The target is a DUF2591 family protein from Variovorax paradoxus, possibly just one domain of it. The site is a set of largely hydrophobic strands, bordered by loops and helices that carry charged side chains. The binder is a nanobody, numbered sequentially along its chain rather than by an antibody convention.

Target sequence: MKLKVSELSAAELDRFVAILERRAPGADFSPSTIHAHGSPLLDREDVMLSPMPTHRRDWLAVATDREGSPRGANRGTYQQGPSQLIAGMRALLSKYVGPEFEAKDVDAAGARRRRPR

Starting nanobody: QVQLVESGGGLVQAGGSLRLSCAASGYLDNALWVGWFRQAPGKEREGVAAMIVGNGEPLYADSVKGRFTISRDKGKNTVYLQMDSLKPEDTATYYCAAAFRGTRTYGYTQWGQGTQVTVSS

Co-folded model of the target and the binder:
Amino acid sequence: MKLKVSELSAAELDRFVAILERRAPGADFSPSTIHAHGSPLLDREDVMLSPMPTHRRDWLAVATDREGSPRGANRGTYQQGPSQLIAGMRALLSKYVGPEFEAKDVDAAGARRRRPR
Amino acid sequence: QVQLVESGGGLVQAGGSLRLSCAASGYLDNALWVGWFRQAPGKEREGVAAMIVGNGEPLYADSVKGRFTISRDKGKNTVYLQMDSLKPEDTATYYCAAAFRGTRTYGYTQWGQGTQVTVSS
Repeated sequence: MKLKVSELSAAELDRFVAILERRAPGADFSPSTIHAHGSPLLDREDVMLSPMPTHRRDWLAVATDREGSPRGANRGTYQQGPSQLIAGMRALLSKYVGPEFEAKDVDAAGARRRRPR
Repeated sequence: QVQLVESGGGLVQAGGSLRLSCAASGYLDNALWVGWFRQAPGKEREGVAAMIVGNGEPLYADSVKGRFTISRDKGKNTVYLQMDSLKPEDTATYYCAAAFRGTRTYGYTQWGQGTQVTVSS
């Protein structure tokens, strides 16, 4: 069954991001709600944030390649959400699994991905 | 620094149409989005329409969906707002704006000077 990144709750985002990050089940890790957890990931993944131009309280996020120039920011994976961290985590997750995915794809993407903490 | 200049505003009767243009002094390809905001006297500035530059996806405020169309010439530094079926409540100063990547996670927004649109009954 395919899931849409844009429809994931904060709890679902935290769970899938934890898998992508190779964190143990049950770890104290809430990157979609706790800035100390999420902001380092947004910085590492070069996620740009902007207020949504047509919806005052929403956020637009784009994740780009680390090698990207400023031009790379406009070619990344775009997501939105009701907070900076939710939009940002959606952009981060979709960068690795696409805008629609199956839950098993997250574990496979995490295995292929090697990132220091 | 990119400068944005609006044109095409004016006086039009309800039900009429108007096309706004926004000329940029540099390429908009580095922007996250480019779009249009409006502000009527005594009201907060509100976003009307925008285009996500990287994929061309348009975004519209609910109040203008189906009546306004944002477009951009491929490779051009010009953004358009086609406004059809205009209503008196569309009367406002319209501003072109674009969000650019800064040196940090958050970008910055560049604004034009505005063009007046007045819709009479």

At the outset, CDR1 and CDR2 lie against the target's Leu60, Tyr78 and the Met52–Pro53 loop, while CDR3 runs along the strand bearing its Met48 and Leu49. Every structure and outcome here is computed, and none is measured. Each mutant is made from the incumbent, the best design so far, and compared with it.

## Mutant 1: L59G

Leu59, in the binder's CDR2, packs against the target's Met52 and Pro53. With glycine there, predicted binding is weaker. Gly59 only grazes the target's Thr54, and the salt bridge from binder Glu44 to target Arg56 disappears. Removing the side chain probably leaves this target loop with less support.

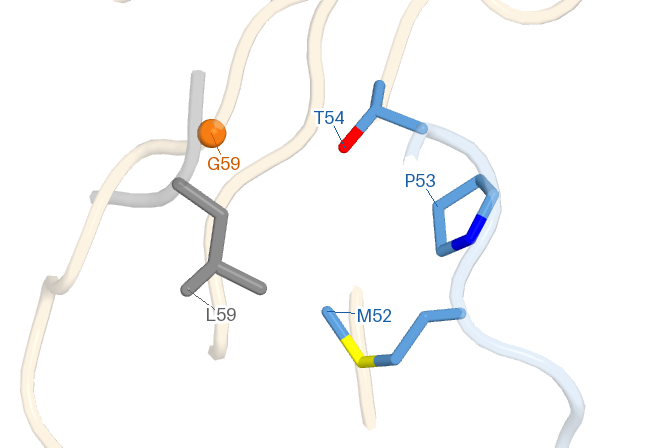
L59G beside the target's Met52, Pro53 and Thr54, with the old side chain in gray, the new residue in orange and the target in blue. Each close-up shows one of several predicted models, with close polar atoms joined by dashes; only those that persist from model to model count as bonds in the text.

## Mutant 2: W33V

In CDR1, the binder's Trp33 hydrogen-bonds to the target's Ser50 and packs on its Pro53. The valine mutant comes out far behind in the prediction. Val33 hardly reaches target Ser50 and Leu60, the nanobody shifts, and binder Thr105 loses its backbone hydrogen bond to target Leu49. Valine offers neither the indole's donor nor its broad face, which likely help seat the binder.

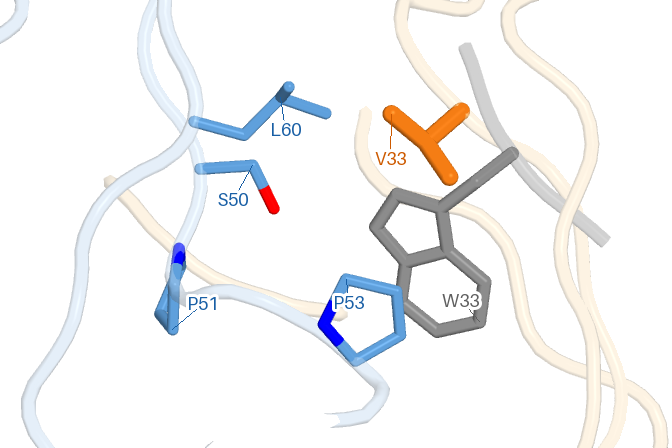
W33V with the target's Ser50, Pro51, Pro53 and Leu60.

## Mutant 3: G54M

The binder's Gly54, in CDR2, makes a backbone hydrogen bond to the target's Tyr78. Methionine leaves predicted binding about the same. It packs on target Val62, Pro70, Thr77 and Tyr78, but the hydrogen bond goes, and binder Leu59 leaves target Met52. Gains and losses may cancel, and the starting design remains the incumbent.

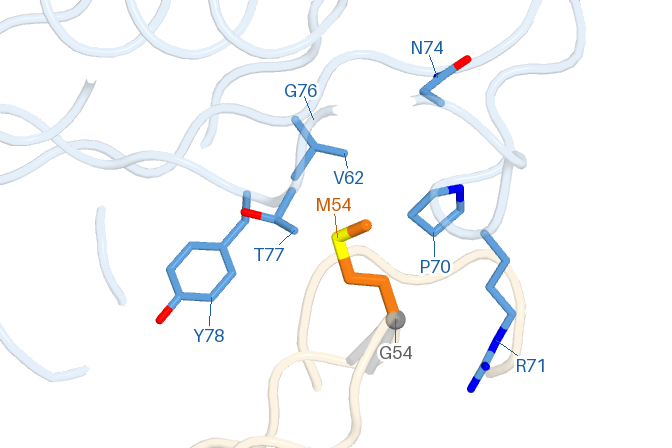
G54M among the target's Val62, Pro70, Thr77, Tyr78 and their neighbours.

## Mutant 4: T105Y

Thr105, in the binder's CDR3, packs on the target's Leu49 and pairs with it backbone to backbone. Tyrosine gives a better predicted binder, which becomes the incumbent. Tyr105 keeps the pairing, packs on target Ser39, Leu42, Asp43 and Leu49, and hydrogen-bonds to Ser39. Binder Arg104 gains a salt bridge to target Asp43, and binder Gly107 a backbone bond to Leu49, although binder Arg101 trades its salt bridge with target Asp46 for a hydrogen bond. The likely advantage is reach: the ring spans the gap from strand to helix and brings a hydroxyl to a polar partner.

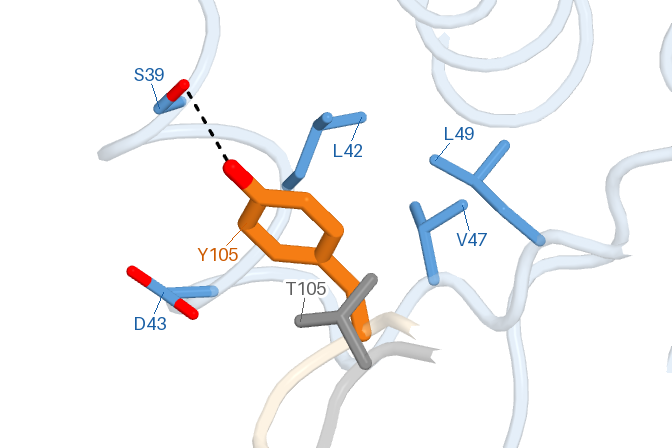
T105Y with the target's Ser39, Leu42, Asp43, Val47 and Leu49.

## Mutant 5: Y106V

The binder's Tyr106 began against the target's Leu49 and Gln84, but beside Tyr105 it only brushes them. With valine, predicted binding is stronger, and the incumbent is now T105Y/Y106V. Val106 makes just marginal contact with target Leu49, Trp59 and Gln84, so the contacts do not explain the gain. Perhaps a compact, β-branched residue suits this strand-like stretch better than an underused ring.

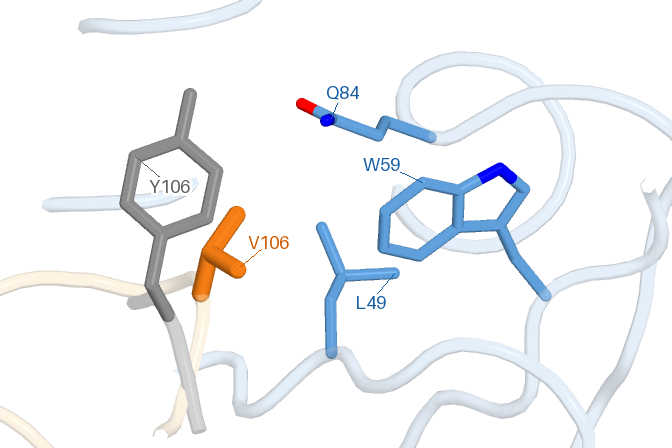
Y106V near the target's Leu49, Trp59 and Gln84.

## Mutant 6: N30S

In the incumbent, Asn30 of the binder's CDR1 makes a backbone hydrogen bond to the target's Asn74. Serine is level with it in the prediction and is not kept. Ser30 retains the bond and adds packing on target Gly72, suggesting that the asparagine side chain contributes little.

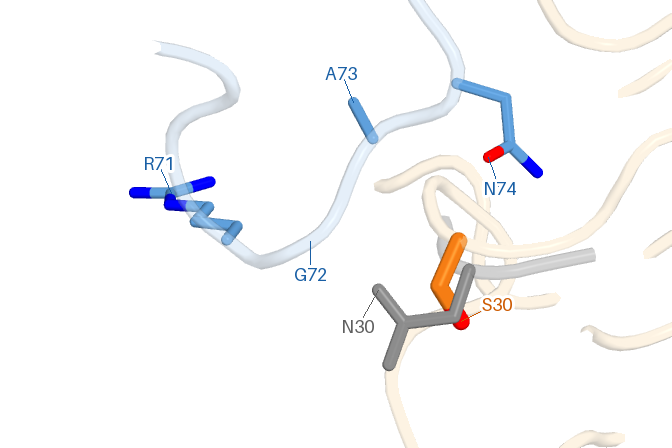
N30S beside the target's Arg71, Gly72, Ala73 and Asn74.

## Mutant 7: N30L

The same binder Asn30, with its backbone bond to target Asn74, now becomes leucine. Predicted binding is essentially unchanged, and the incumbent stands. Leu30 loses the bond and merely skims target Met48, Ser69 and Pro70, while binder Arg101 picks up a hydrogen bond to the backbone of target Gly68. The position appears to tolerate both polar and hydrophobic residues.

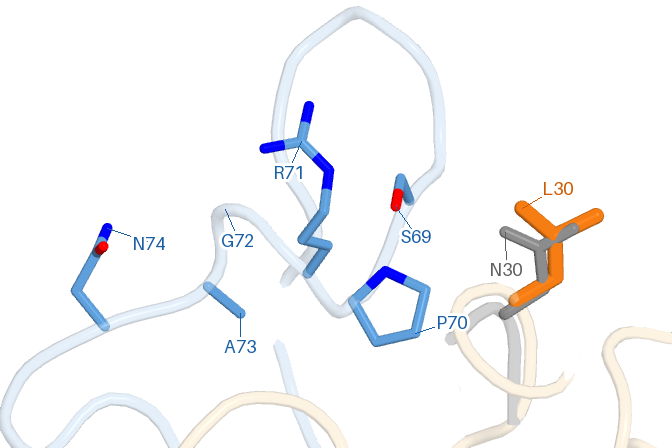
N30L along the target's loop from Ser69 to Asn74.

## Mutant 8: G107Y

The binder's Gly107, in CDR3, hydrogen-bonds backbone to backbone with the target's Leu49. The tyrosine mutant is a poorer predicted binder. Tyr107 keeps that bond and packs on target Met48, Leu49, Ser50 and Val62, but binder Leu32 loses target Leu60. The ring may crowd a surface that CDR1 already uses, so added contact need not mean a better fit.

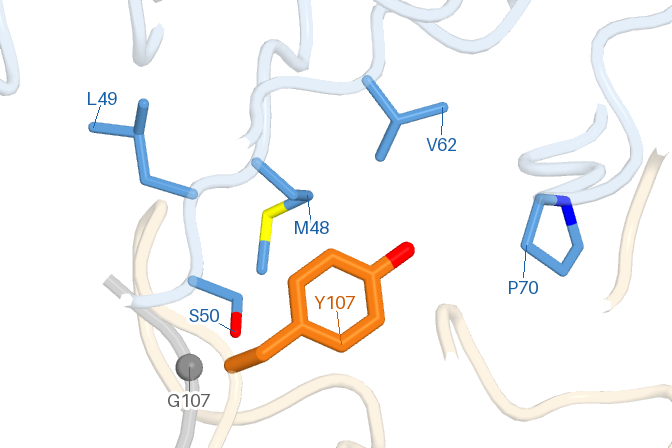
G107Y with the target's Met48, Leu49, Ser50, Val62 and Pro70.

## Mutant 9: W33N

Asparagine replaces the binder's Trp33, the partner of target Ser50 and Pro53. Predicted binding is much weaker. Asn33 still hydrogen-bonds to Ser50 but does not pack on Pro53, and the nanobody moves, with its Leu32 and Gly54 losing their hold on target Tyr78. Taken with valine, this suggests that a hydrogen bond cannot substitute for the large ring.

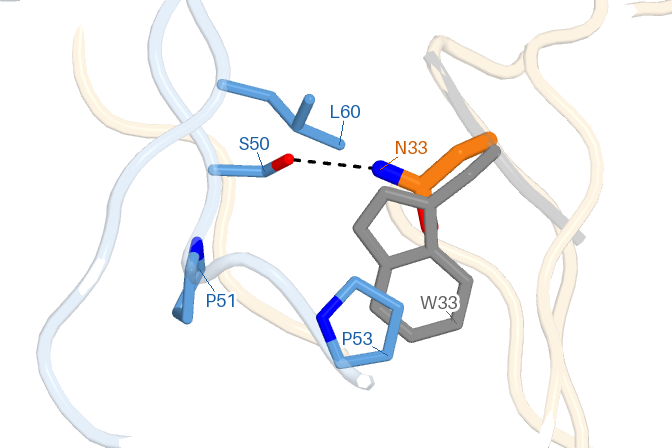
W33N with the target's Ser50, Pro51, Pro53 and Leu60.

## Mutant 10: I52H

Ile52, in the binder's CDR2, packs on the target's Leu60 and Tyr78. Histidine falls far behind in the prediction. The complex cannot be placed with confidence, so there are no new contacts to interpret. A flat, polar imidazole is plausibly a poor match for this hydrophobic patch.

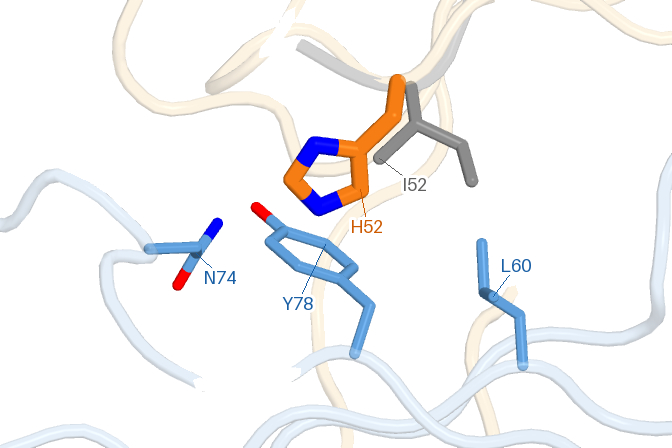
I52H laid onto the incumbent's pose, with the target's Leu60, Asn74 and Tyr78.

## Mutant 11: G54T

The binder's Gly54, whose backbone bonds to target Tyr78, becomes threonine. The prediction is roughly a tie, and glycine stays. The new threonine only grazes target Gly76, and binder Leu32 leaves Tyr78, but binder Glu57 now packs on and hydrogen-bonds to that tyrosine. As with methionine, other contacts seem to make up for the lost bond.

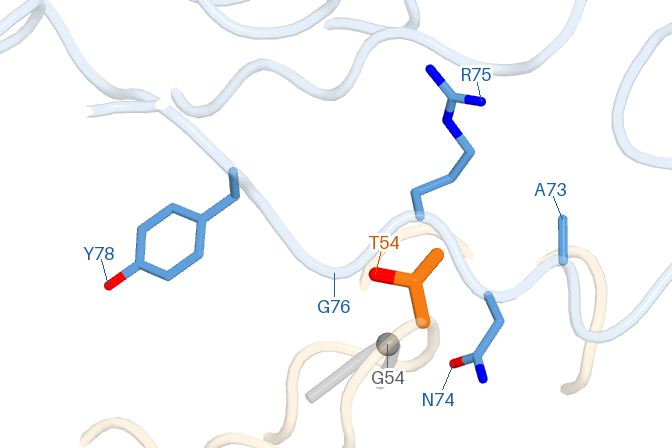
G54T beside the target's Ala73, Asn74, Arg75, Gly76 and Tyr78.

## Mutant 12: A31H

Ala31, in the binder's CDR1, makes a backbone hydrogen bond to the target's Asn74. With histidine, the design comes out behind in the prediction. His31 finds no stable contact with the target, and binder Leu32 loses target Tyr78. The larger side chain may disturb how CDR1 lies while offering nothing in return.

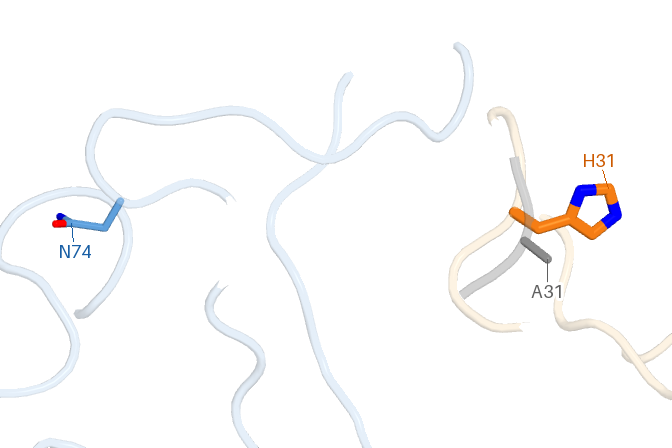
A31H with the target's Asn74.

## Mutant 13: L32E

The binder's Leu32, also in CDR1, nestles among the target's Met48, Leu60, Val62 and Tyr78. Glutamate makes a far poorer predicted binder. Of those partners Glu32 keeps only Met48, and the nanobody is displaced: its Ile52 leaves target Leu60, and its Gly54 and Tyr105 lose their hydrogen bonds to target Tyr78 and Ser39. The cost of burying a carboxylate among hydrophobic side chains is the likely cause.

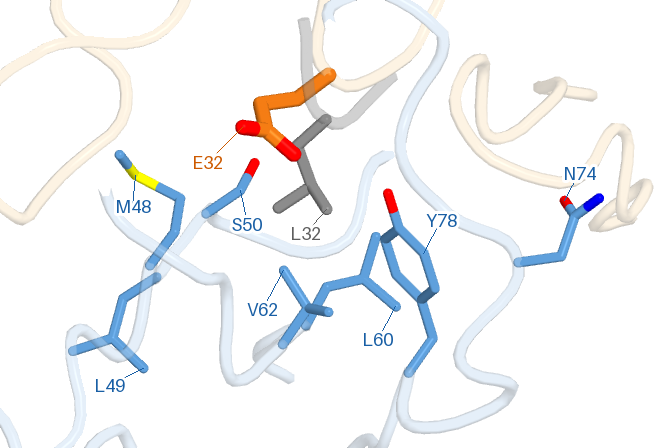
L32E among the target's Met48, Leu60, Val62, Tyr78 and their neighbours.

## Mutant 14: I52L

The binder's Ile52, against target Leu60 and Tyr78, is exchanged for its isomer leucine. This mutant comes out ahead in the prediction and becomes the incumbent, retaining T105Y/Y106V. Leu52 has the same partners, but its surroundings adjust. Binder Asp29 forms a salt bridge with target Arg71, and binder Asn55 packs on Tyr78. Binder Leu32 trades packing on Leu60 and Tyr78 for a backbone hydrogen bond to Tyr78, and binder Leu59 leaves target Pro53. Moving the branch point probably lets the loops settle better while preserving the hydrophobic character that histidine lacks.

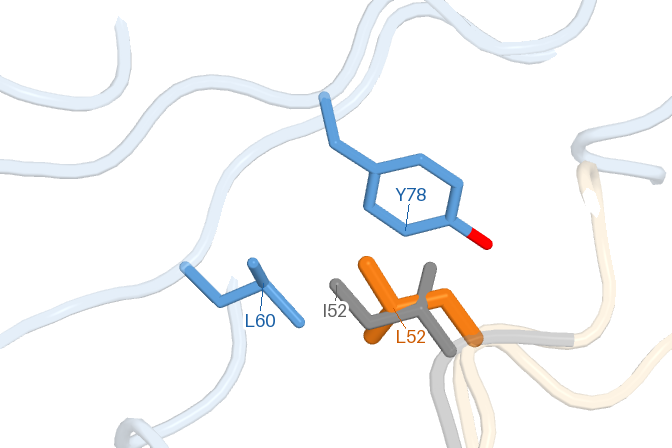
I52L against the target's Leu60 and Tyr78.

## Mutant 15: G102F

Gly102, in the binder's CDR3, makes only glancing contact with the target's Met48. Phenylalanine gives weaker predicted binding. The ring finds no lasting partner on the target, and binder Arg104 loses its packing on target Asp43. The loop may depend on glycine's flexibility here.

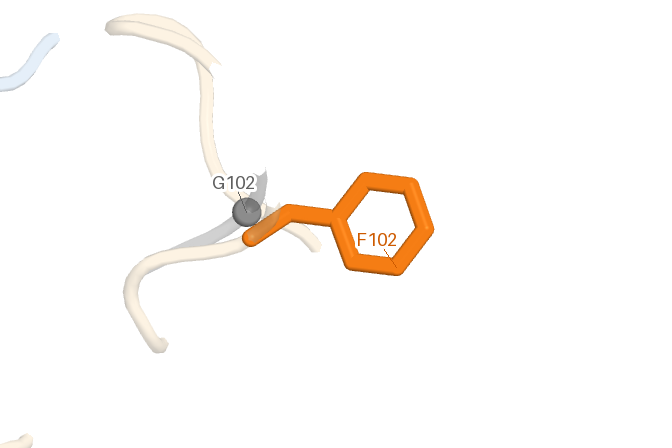
G102F, with no target residue close enough to be drawn.

## Mutant 16: W33N

Asparagine again replaces the binder's Trp33, which in this incumbent hydrogen-bonds to target Ser50 and packs on Pro53 and Leu60. The result is a much poorer predicted binder. Asn33 scarcely contacts Ser50 and Leu60, binder Leu32 loses target Met48, and binder Tyr105 no longer packs on target Ser39 and Leu42. New backbone bonds to target Leu49 and Pro53 do not compensate, again suggesting that the indole positions the wider interface.

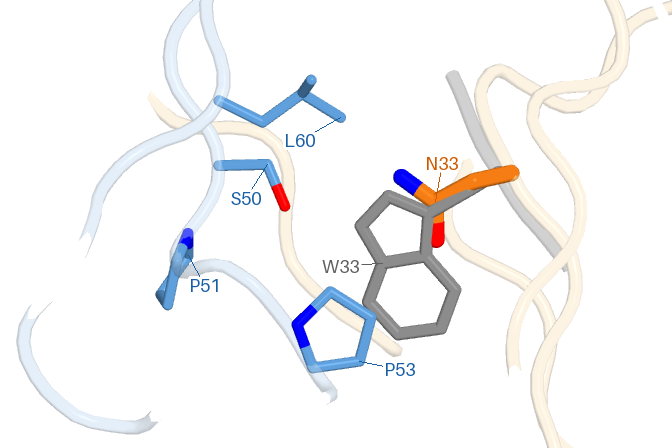
W33N in the Leu52 background, with the target's Ser50, Pro51, Pro53 and Leu60.

## What the target wants

The best design is I52L/T105Y/Y106V, with a confidently modelled interface and far stronger predicted binding than the start.

Final nanobody: QVQLVESGGGLVQAGGSLRLSCAASGYLDNALWVGWFRQAPGKEREGVAAMLVGNGEPLYADSVKGRFTISRDKGKNTVYLQMDSLKPEDTATYYCAAAFRGTRYVGYTQWGQGTQVTVSS

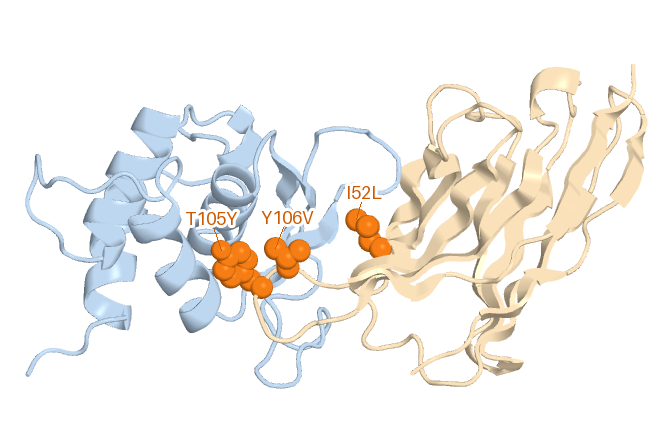
The final complex, with the target in pale blue, the binder in pale orange and the mutated side chains as orange spheres.

The predictions favor a hydrophobic centre: the binder's Trp33 against target Ser50, Pro53 and Leu60, its Leu32 on Met48, and its Leu52 on Leu60 and Tyr78. Binder Leu59, on target Met52, also appears to need its side chain.

In CDR3 they favor backbone pairing with target Leu49 through binder positions 105 and 107, with tyrosine at 105 reaching the target's Ser39–Asp43 helix and a compact valine at 106. Around the rim, the model pairs binder Asp29, Glu44, Arg101 and Arg104 with target Arg71, Arg56, Asp46 and Asp43, respectively, though none of these binder residues is tested by mutation.

Binder positions 30 and 54 accept the substitutions tried, without predicted gain. The predictions argue against shrinking Trp33, putting charged or polar residues at 32 or 52, stripping Leu59 to glycine, and placing bulky rings at Ala31, Gly102 or Gly107.